A helical minibinder on a DUF4145 domain-containing protein from Thermus

The binder covers a largely helical face of a DUF4145 domain-containing protein from Thermus. Alanines, valines and leucines form a low, nonpolar patch on this surface, with glutamates and arginines around it. The binder, a 67-residue miniprotein, lays two helices across the patch.

Target sequence: MLYPQTGEAPPPHPDMPPAIRELYEEARGVLPASPRASAALLRVALEGLLEEAGNEKGSLADRLKRAHEEGKLTTQTYKLAGVLRLGGNAAAHYELWKIDPSQGQEDREMILALFEFLNEVTEELIAKPKRLEEMEQKLSRKLREEGP

Starting binder sequence: QRLFGLSPDEVLRYLARFRRIYERLEERYRRTGDPDERRFYREEAQAAVRSYRRYAREYLRFLRRRR

All structures and effects on binding described here are computed rather than measured. Each step mutates the reference, meaning the best binder so far, and is judged against it. Mutations always refer to the binder.

The first step is R17T+Y41T. Binder R17, in helix 1, rests on target G29, while binder Y41, in helix 2, lies against target V44 and hydrogen bonds to target E47. The pair is predicted to hurt binding greatly, so the starting design remains the reference. The new T17 touches target V30, but binder T41 finds no lasting partner. Losing the tyrosine is a plausible cause, though the mutations are not tested separately.

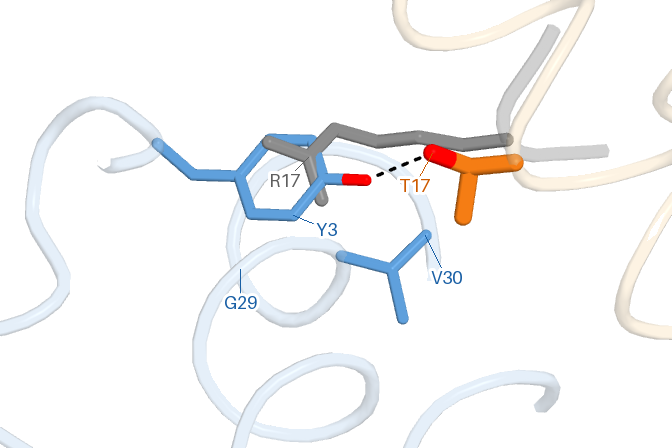
R17T beside target Y3, G29 and V30, with the old side chain in gray, the new one in orange and target residues in blue. Throughout, dashed lines are the polar contacts of just the one model drawn; some don't hold up in repeat predictions, and the text doesn't count them.

Y14A removes a helix 1 ring that covers target A33. The modelled interface becomes weaker. Alanine makes no steady contact, which suggests that reaching this small target residue takes a large side chain.

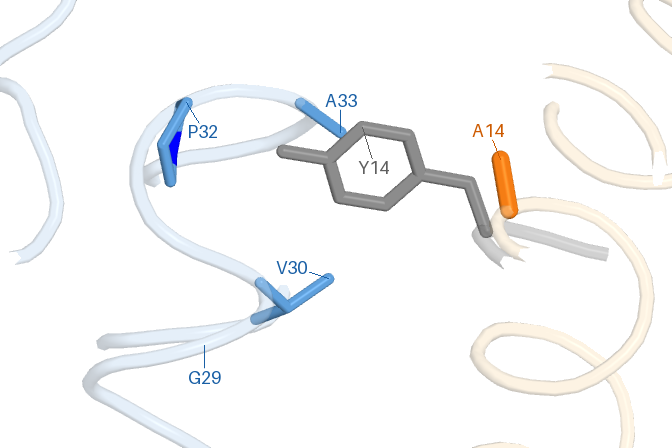
Y14A near target G29, V30, P32 and A33.

E44G removes a helix 2 glutamate that lies against target A40 and forms a salt bridge with target R36. The variant is predicted to be a severely compromised binder. It cannot be placed reliably on the target, so no contacts can be read. The missing side chain and glycine's tendency to loosen helices may both contribute.

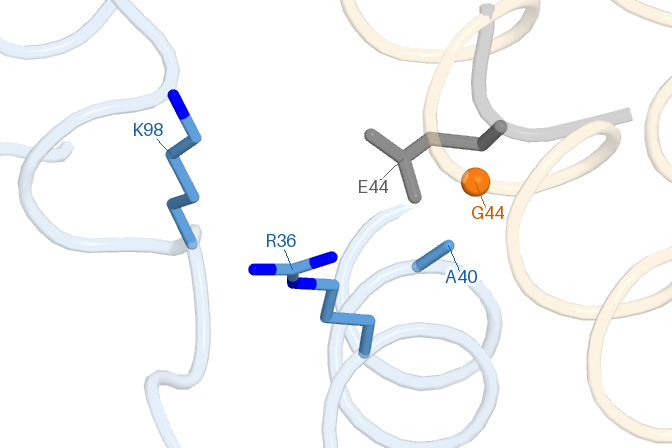
E44G with target R36, A40 and K98.

In I21L+R50W, the helix 1 isoleucine being replaced sits among target V30, A37 and L41, and the helix 2 arginine lies near the like charge of target R36. The variant loses to the reference on predicted affinity. Tryptophan finds no partner, leucine gives up target V30, and binder L25 and Y41 lose packing. Leucine's different branching may fit the patch less well, but either mutation could be responsible.

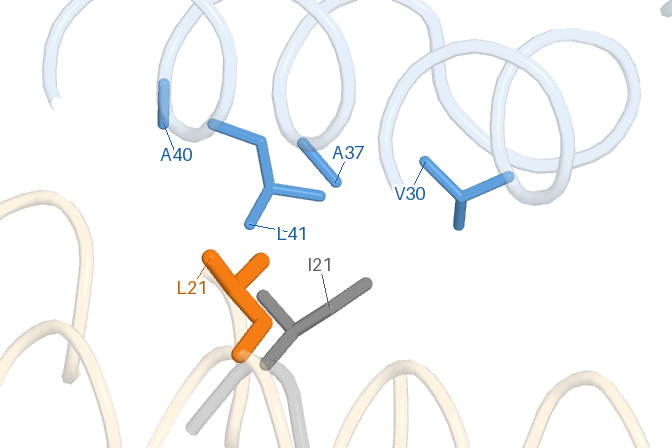
I21L among target V30, A37, A40 and L41.

Consider R20N, which replaces a helix 1 arginine paired with target E26. Predicted binding is about the same, and the reference stands. Asparagine holds no steady contact. The salt bridge may be dispensable because binder R24 also pairs with that glutamate.

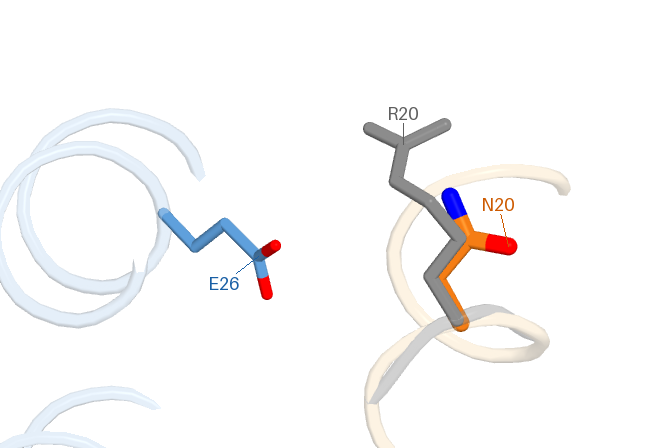
R20N opposite target E26.

E44M puts a flexible, uncharged chain in place of the glutamate on target R36 and A40. The computed interface becomes weaker. Methionine still touches both residues and reaches target W97, but it cannot form the salt bridge. Nonpolar contact apparently does not make up for the charge.

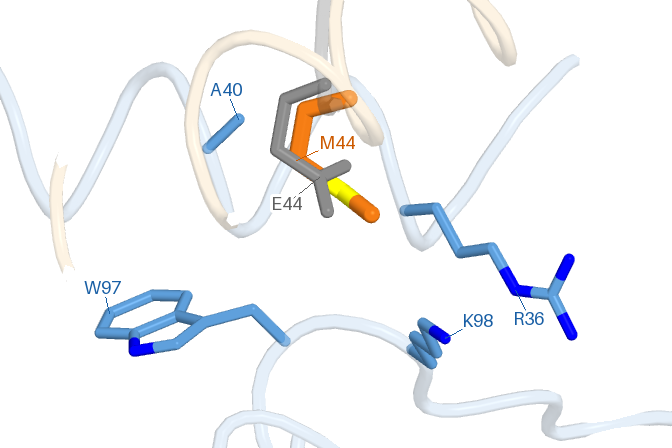
E44M with target R36, A40, W97 and K98.

R28W replaces an arginine late in helix 1 that leans on target V44 and pairs with target E47 and E51. The variant is modelled as a poorer binder. Tryptophan lies against target V44 and E47 without a polar bond, and binder R24 loses its hold on target E26. A bulky ring may be ill suited to this acidic edge.

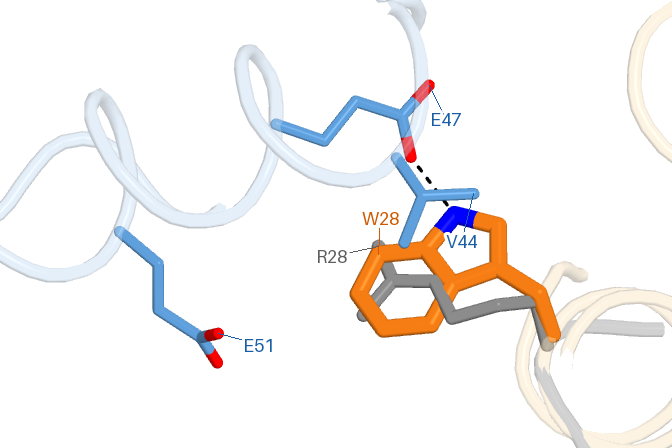
R28W beside target V44, E47 and E51.

E44Y exchanges the glutamate that contacts target R36 and A40 for an aromatic residue. The variant loses heavily on predicted affinity. No dependable binding arrangement emerges, so it is only an inference that a rigid, neutral ring suits neither the space nor the charge here.

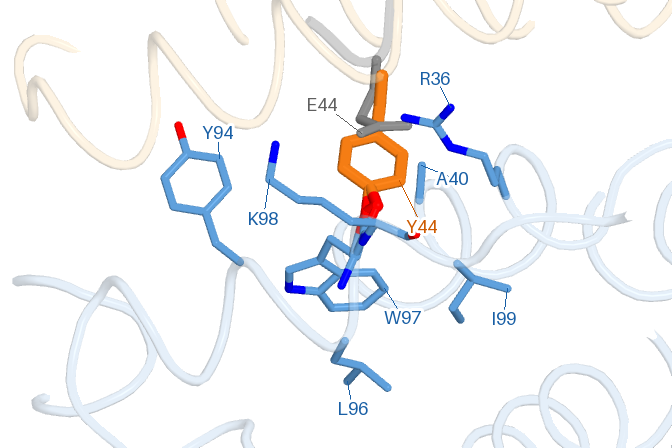
E44Y with target R36, A40, Y94 and W97 among its neighbours.

Next comes R13Y, at a helix 1 arginine with no lasting target contact. It is predicted to help binding, and this variant becomes the reference. Tyrosine settles against target M1 and P4, while binder R17 leaves target G29. The ring probably extends the interface onto the target's N-terminal segment, where proline offers a good surface for an aromatic face.

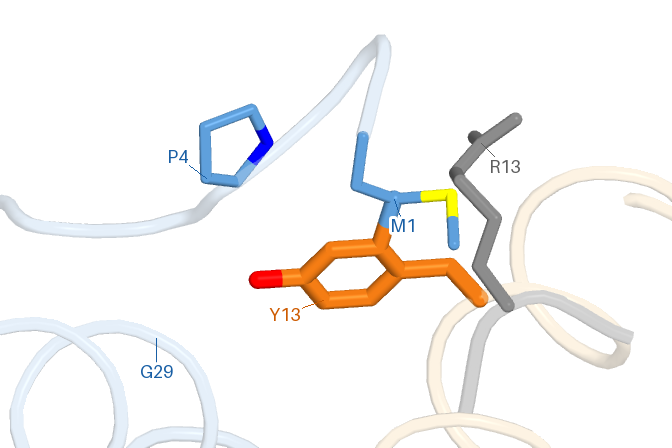
R13Y near target M1, P4 and G29.

E44D shortens the acid on target R36 and A40 by one methylene group. The modelled interface becomes much weaker. Aspartate keeps the salt bridge but no longer lies along the arginine, and binder F40 lifts off target A40. The shorter reach may force helix 2 to shift at the expense of nearby packing.

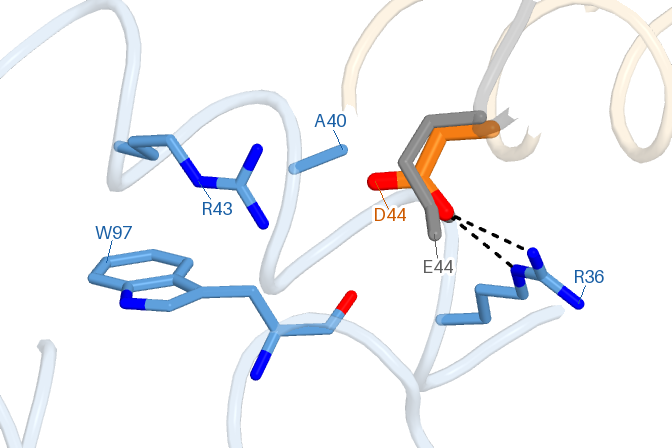
E44D with target R36, A40, R43 and W97.

R28Q+E43R alters both helices. Binder R28 touches target V44 and pairs with target E47 and E51, while binder E43 pairs with target K98. The variant is predicted to be an improved binder and becomes the reference, retaining R13Y. Glutamine stays on target V44 and hydrogen bonds to target E47, while the new binder R43 sits near the like charge of target R36. Binder R24 gains contact with target L41, and binder loop residue D34 with target G58 and the S59 backbone. A compact polar residue at binder position 28 may let the helices seat better, although this step cannot divide the credit.

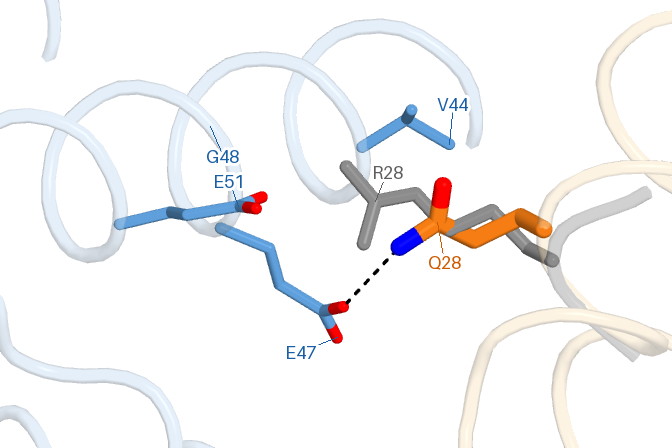
R28Q beside target V44, E47, G48 and E51.

R39Q+E44D changes a helix 2 arginine that has no steady partner, along with the glutamate on target R36 and A40. The variant falls far behind the reference in expected affinity. Glutamine also lacks a partner, and aspartate keeps the glutamate's contacts, but binder F40 leaves target A40 and binder D34 loses its recent gains. The shortened acid is the likelier cause, given its earlier effect alone.

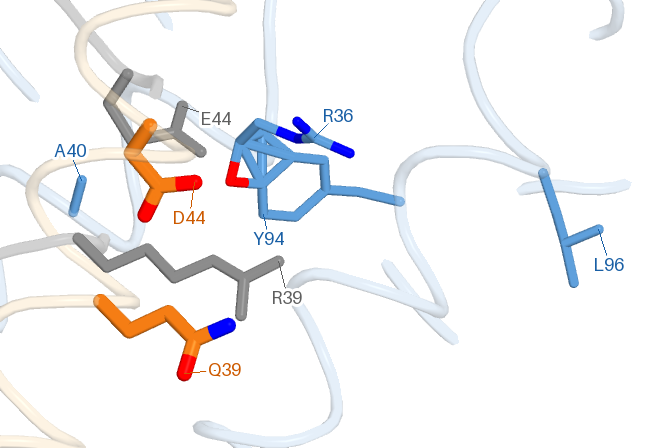
R39Q+E44D with target R36, A40, Y94 and L96.

Take E37D, early in helix 2, where glutamate pairs with target R43 and hydrogen bonds to the backbone of target L60, close to the like charge of target E47. The mutation is predicted to help binding and joins the reference. Aspartate preserves these interactions and adds packing against target S59, although binder D34 loses target G58 and its backbone hydrogen bond. Here a shorter acid seems to fit more snugly against the target's loop.

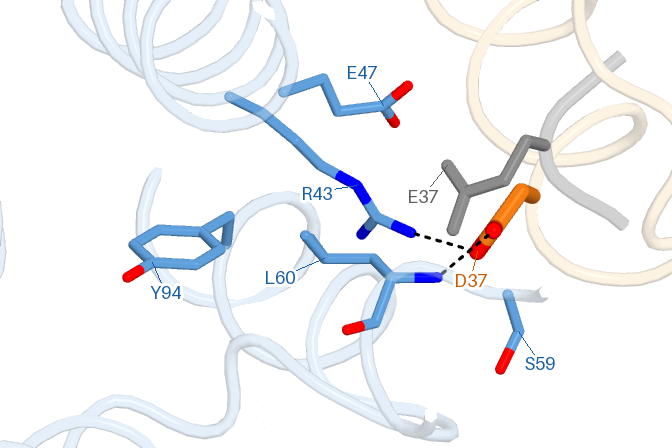
E37D among target R43, E47, S59 and L60.

R43E restores the original residue at a position where, in the current reference, the binder's arginine forms a salt bridge with target E95. The computed interface becomes neither clearly stronger nor weaker, so arginine stays. Glutamate only grazes target R36. This indifference to charge suggests that R28Q supplies most of the benefit of the earlier pair.

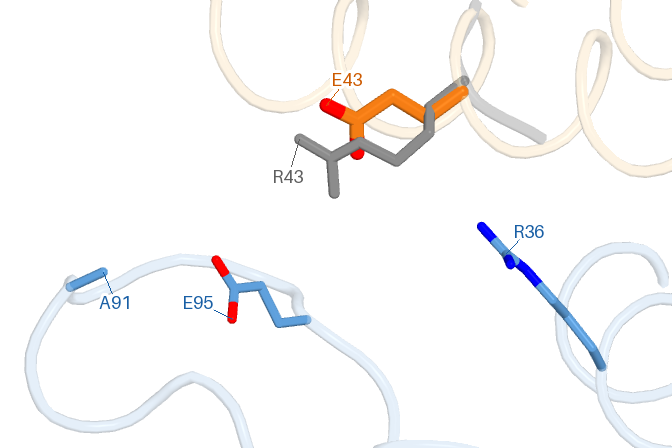
R43E near target R36, A91 and E95.

L25I moves the branch point of a helix 1 side chain resting on target A40. The variant is modelled as roughly equivalent to the reference and is not kept. Isoleucine merely brushes that alanine, and binder F40 loses contact with it too. The contacts do not explain this tolerance, but it suggests that the same F40 loss cannot alone account for the cost of E44D.

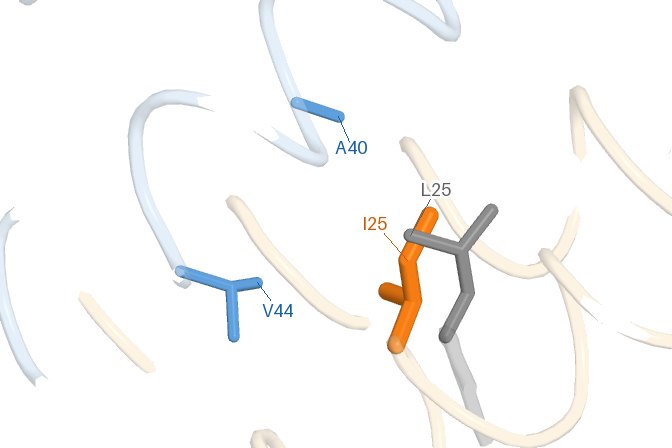
L25I beside target A40 and V44.

R43K+E44D changes neighbours in helix 2, the arginine paired with target E95 and the glutamate on target R36 and A40. The variant loses on predicted affinity. Lysine gives up the salt bridge and only skims target R36, while aspartate keeps its charge pair but no longer packs along that arginine. Reduced reach at binder position 44 again offers an explanation, though lysine may contribute.

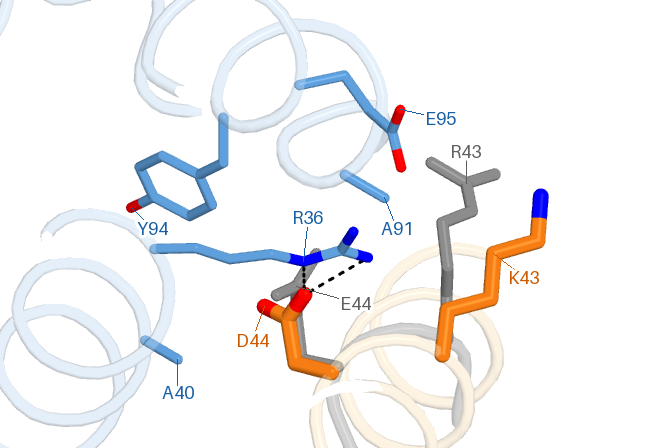
R43K+E44D with target R36, A40, A91, Y94 and E95.

Now consider Y13W+R50L. Binder Y13 lies on target L2 and P4, and binder R50 is near target R36. The pair makes little difference to predicted binding and is not adopted. Tryptophan keeps target P4 and trades target L2 for G29, while leucine has no steady contact. Unless opposing effects cancel, either ring seems to serve, and relieving the charge repulsion gains little.

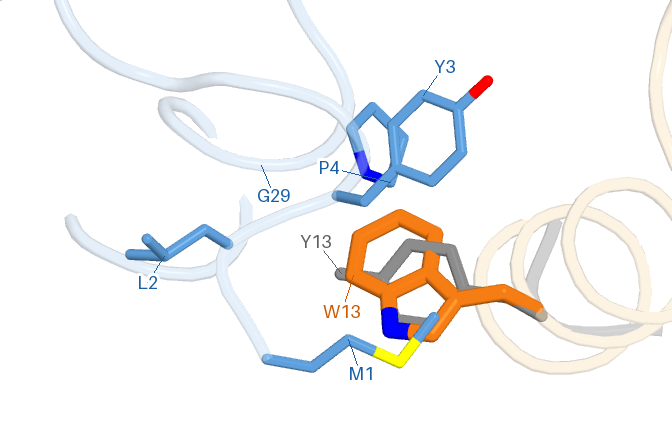
Y13W near target M1, L2, Y3, P4 and G29.

E44D is tried alone on the current reference, where the glutamate contacts target R36 and A40 and lies near the like charge of target E95. The predicted interface becomes weaker. Aspartate avoids that acid and retains the salt bridge, but its packing along target R36 disappears, as does that of binder F40 on target A40. Glutamate's length appears to matter in this background too.

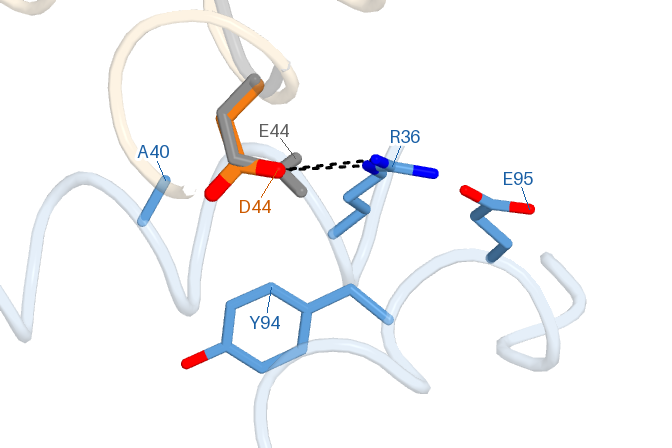
E44D with target R36, A40, Y94 and E95.

Y14F removes the hydroxyl from the ring covering target A33. The variant is expected to bind about as well as the reference, which stays in place. Phenylalanine makes the same contact. Together with Y14A, this points to the ring as the useful part of the residue.

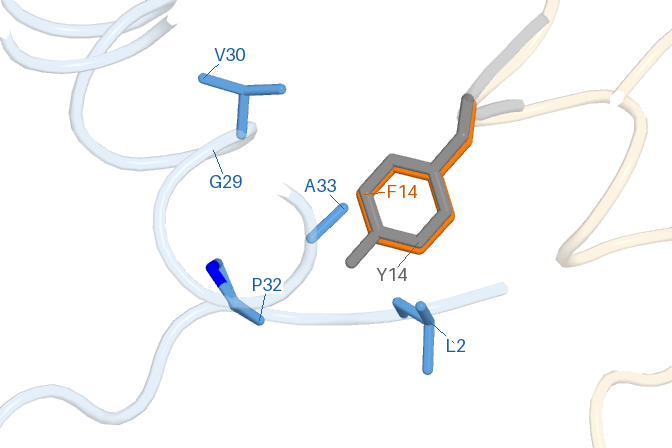
Y14F near target L2, G29, V30, P32 and A33.

The best design overall carries R13Y+R28Q+E37D+E43R. Its interface is modelled with confidence, and its predicted binding is far better than that of the starting design.

Final binder sequence: QRLFGLSPDEVLYYLARFRRIYERLEEQYRRTGDPDDRRFYRREAQAAVRSYRRYAREYLRFLRRRR

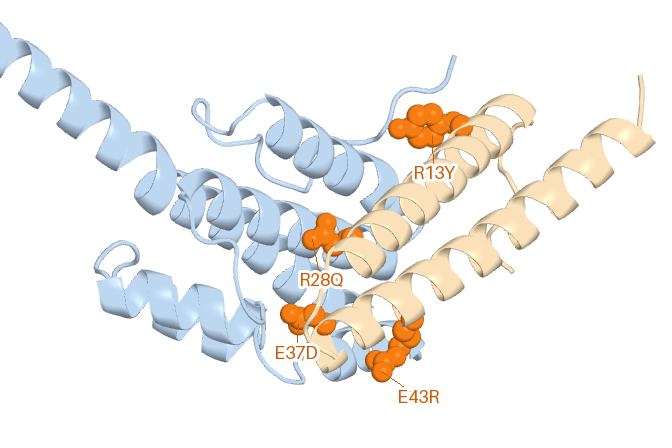
The whole final complex, with the target in pale blue, the binder in pale orange and the side chains that differ from the start as orange spheres.

On binder helix 1, the predictions favor aromatic rings at position 13, against target L2 and P4, and at position 14, over target A33. Binder F18, I21 and L25 cover the nonpolar patch, and binder R24 pairs with target E22 and E26, although binder positions 18 and 24 are never varied. At binder position 28, a modest polar side chain such as glutamine appears to suit target V44 and E47.

On binder helix 2, they favor acids of particular lengths: aspartate at position 37, by target R43, S59 and L60, and glutamate at position 44, along target R36. Every replacement tried for that glutamate lowers predicted binding. The binder's F40 and Y41 rings fill the space between the acids. Other changes to avoid are alanine at binder position 14, tryptophan at 28 and, on the less certain evidence of paired mutations, replacing binder I21 or Y41. The binder's salt bridges from positions 20 and 43 appear optional.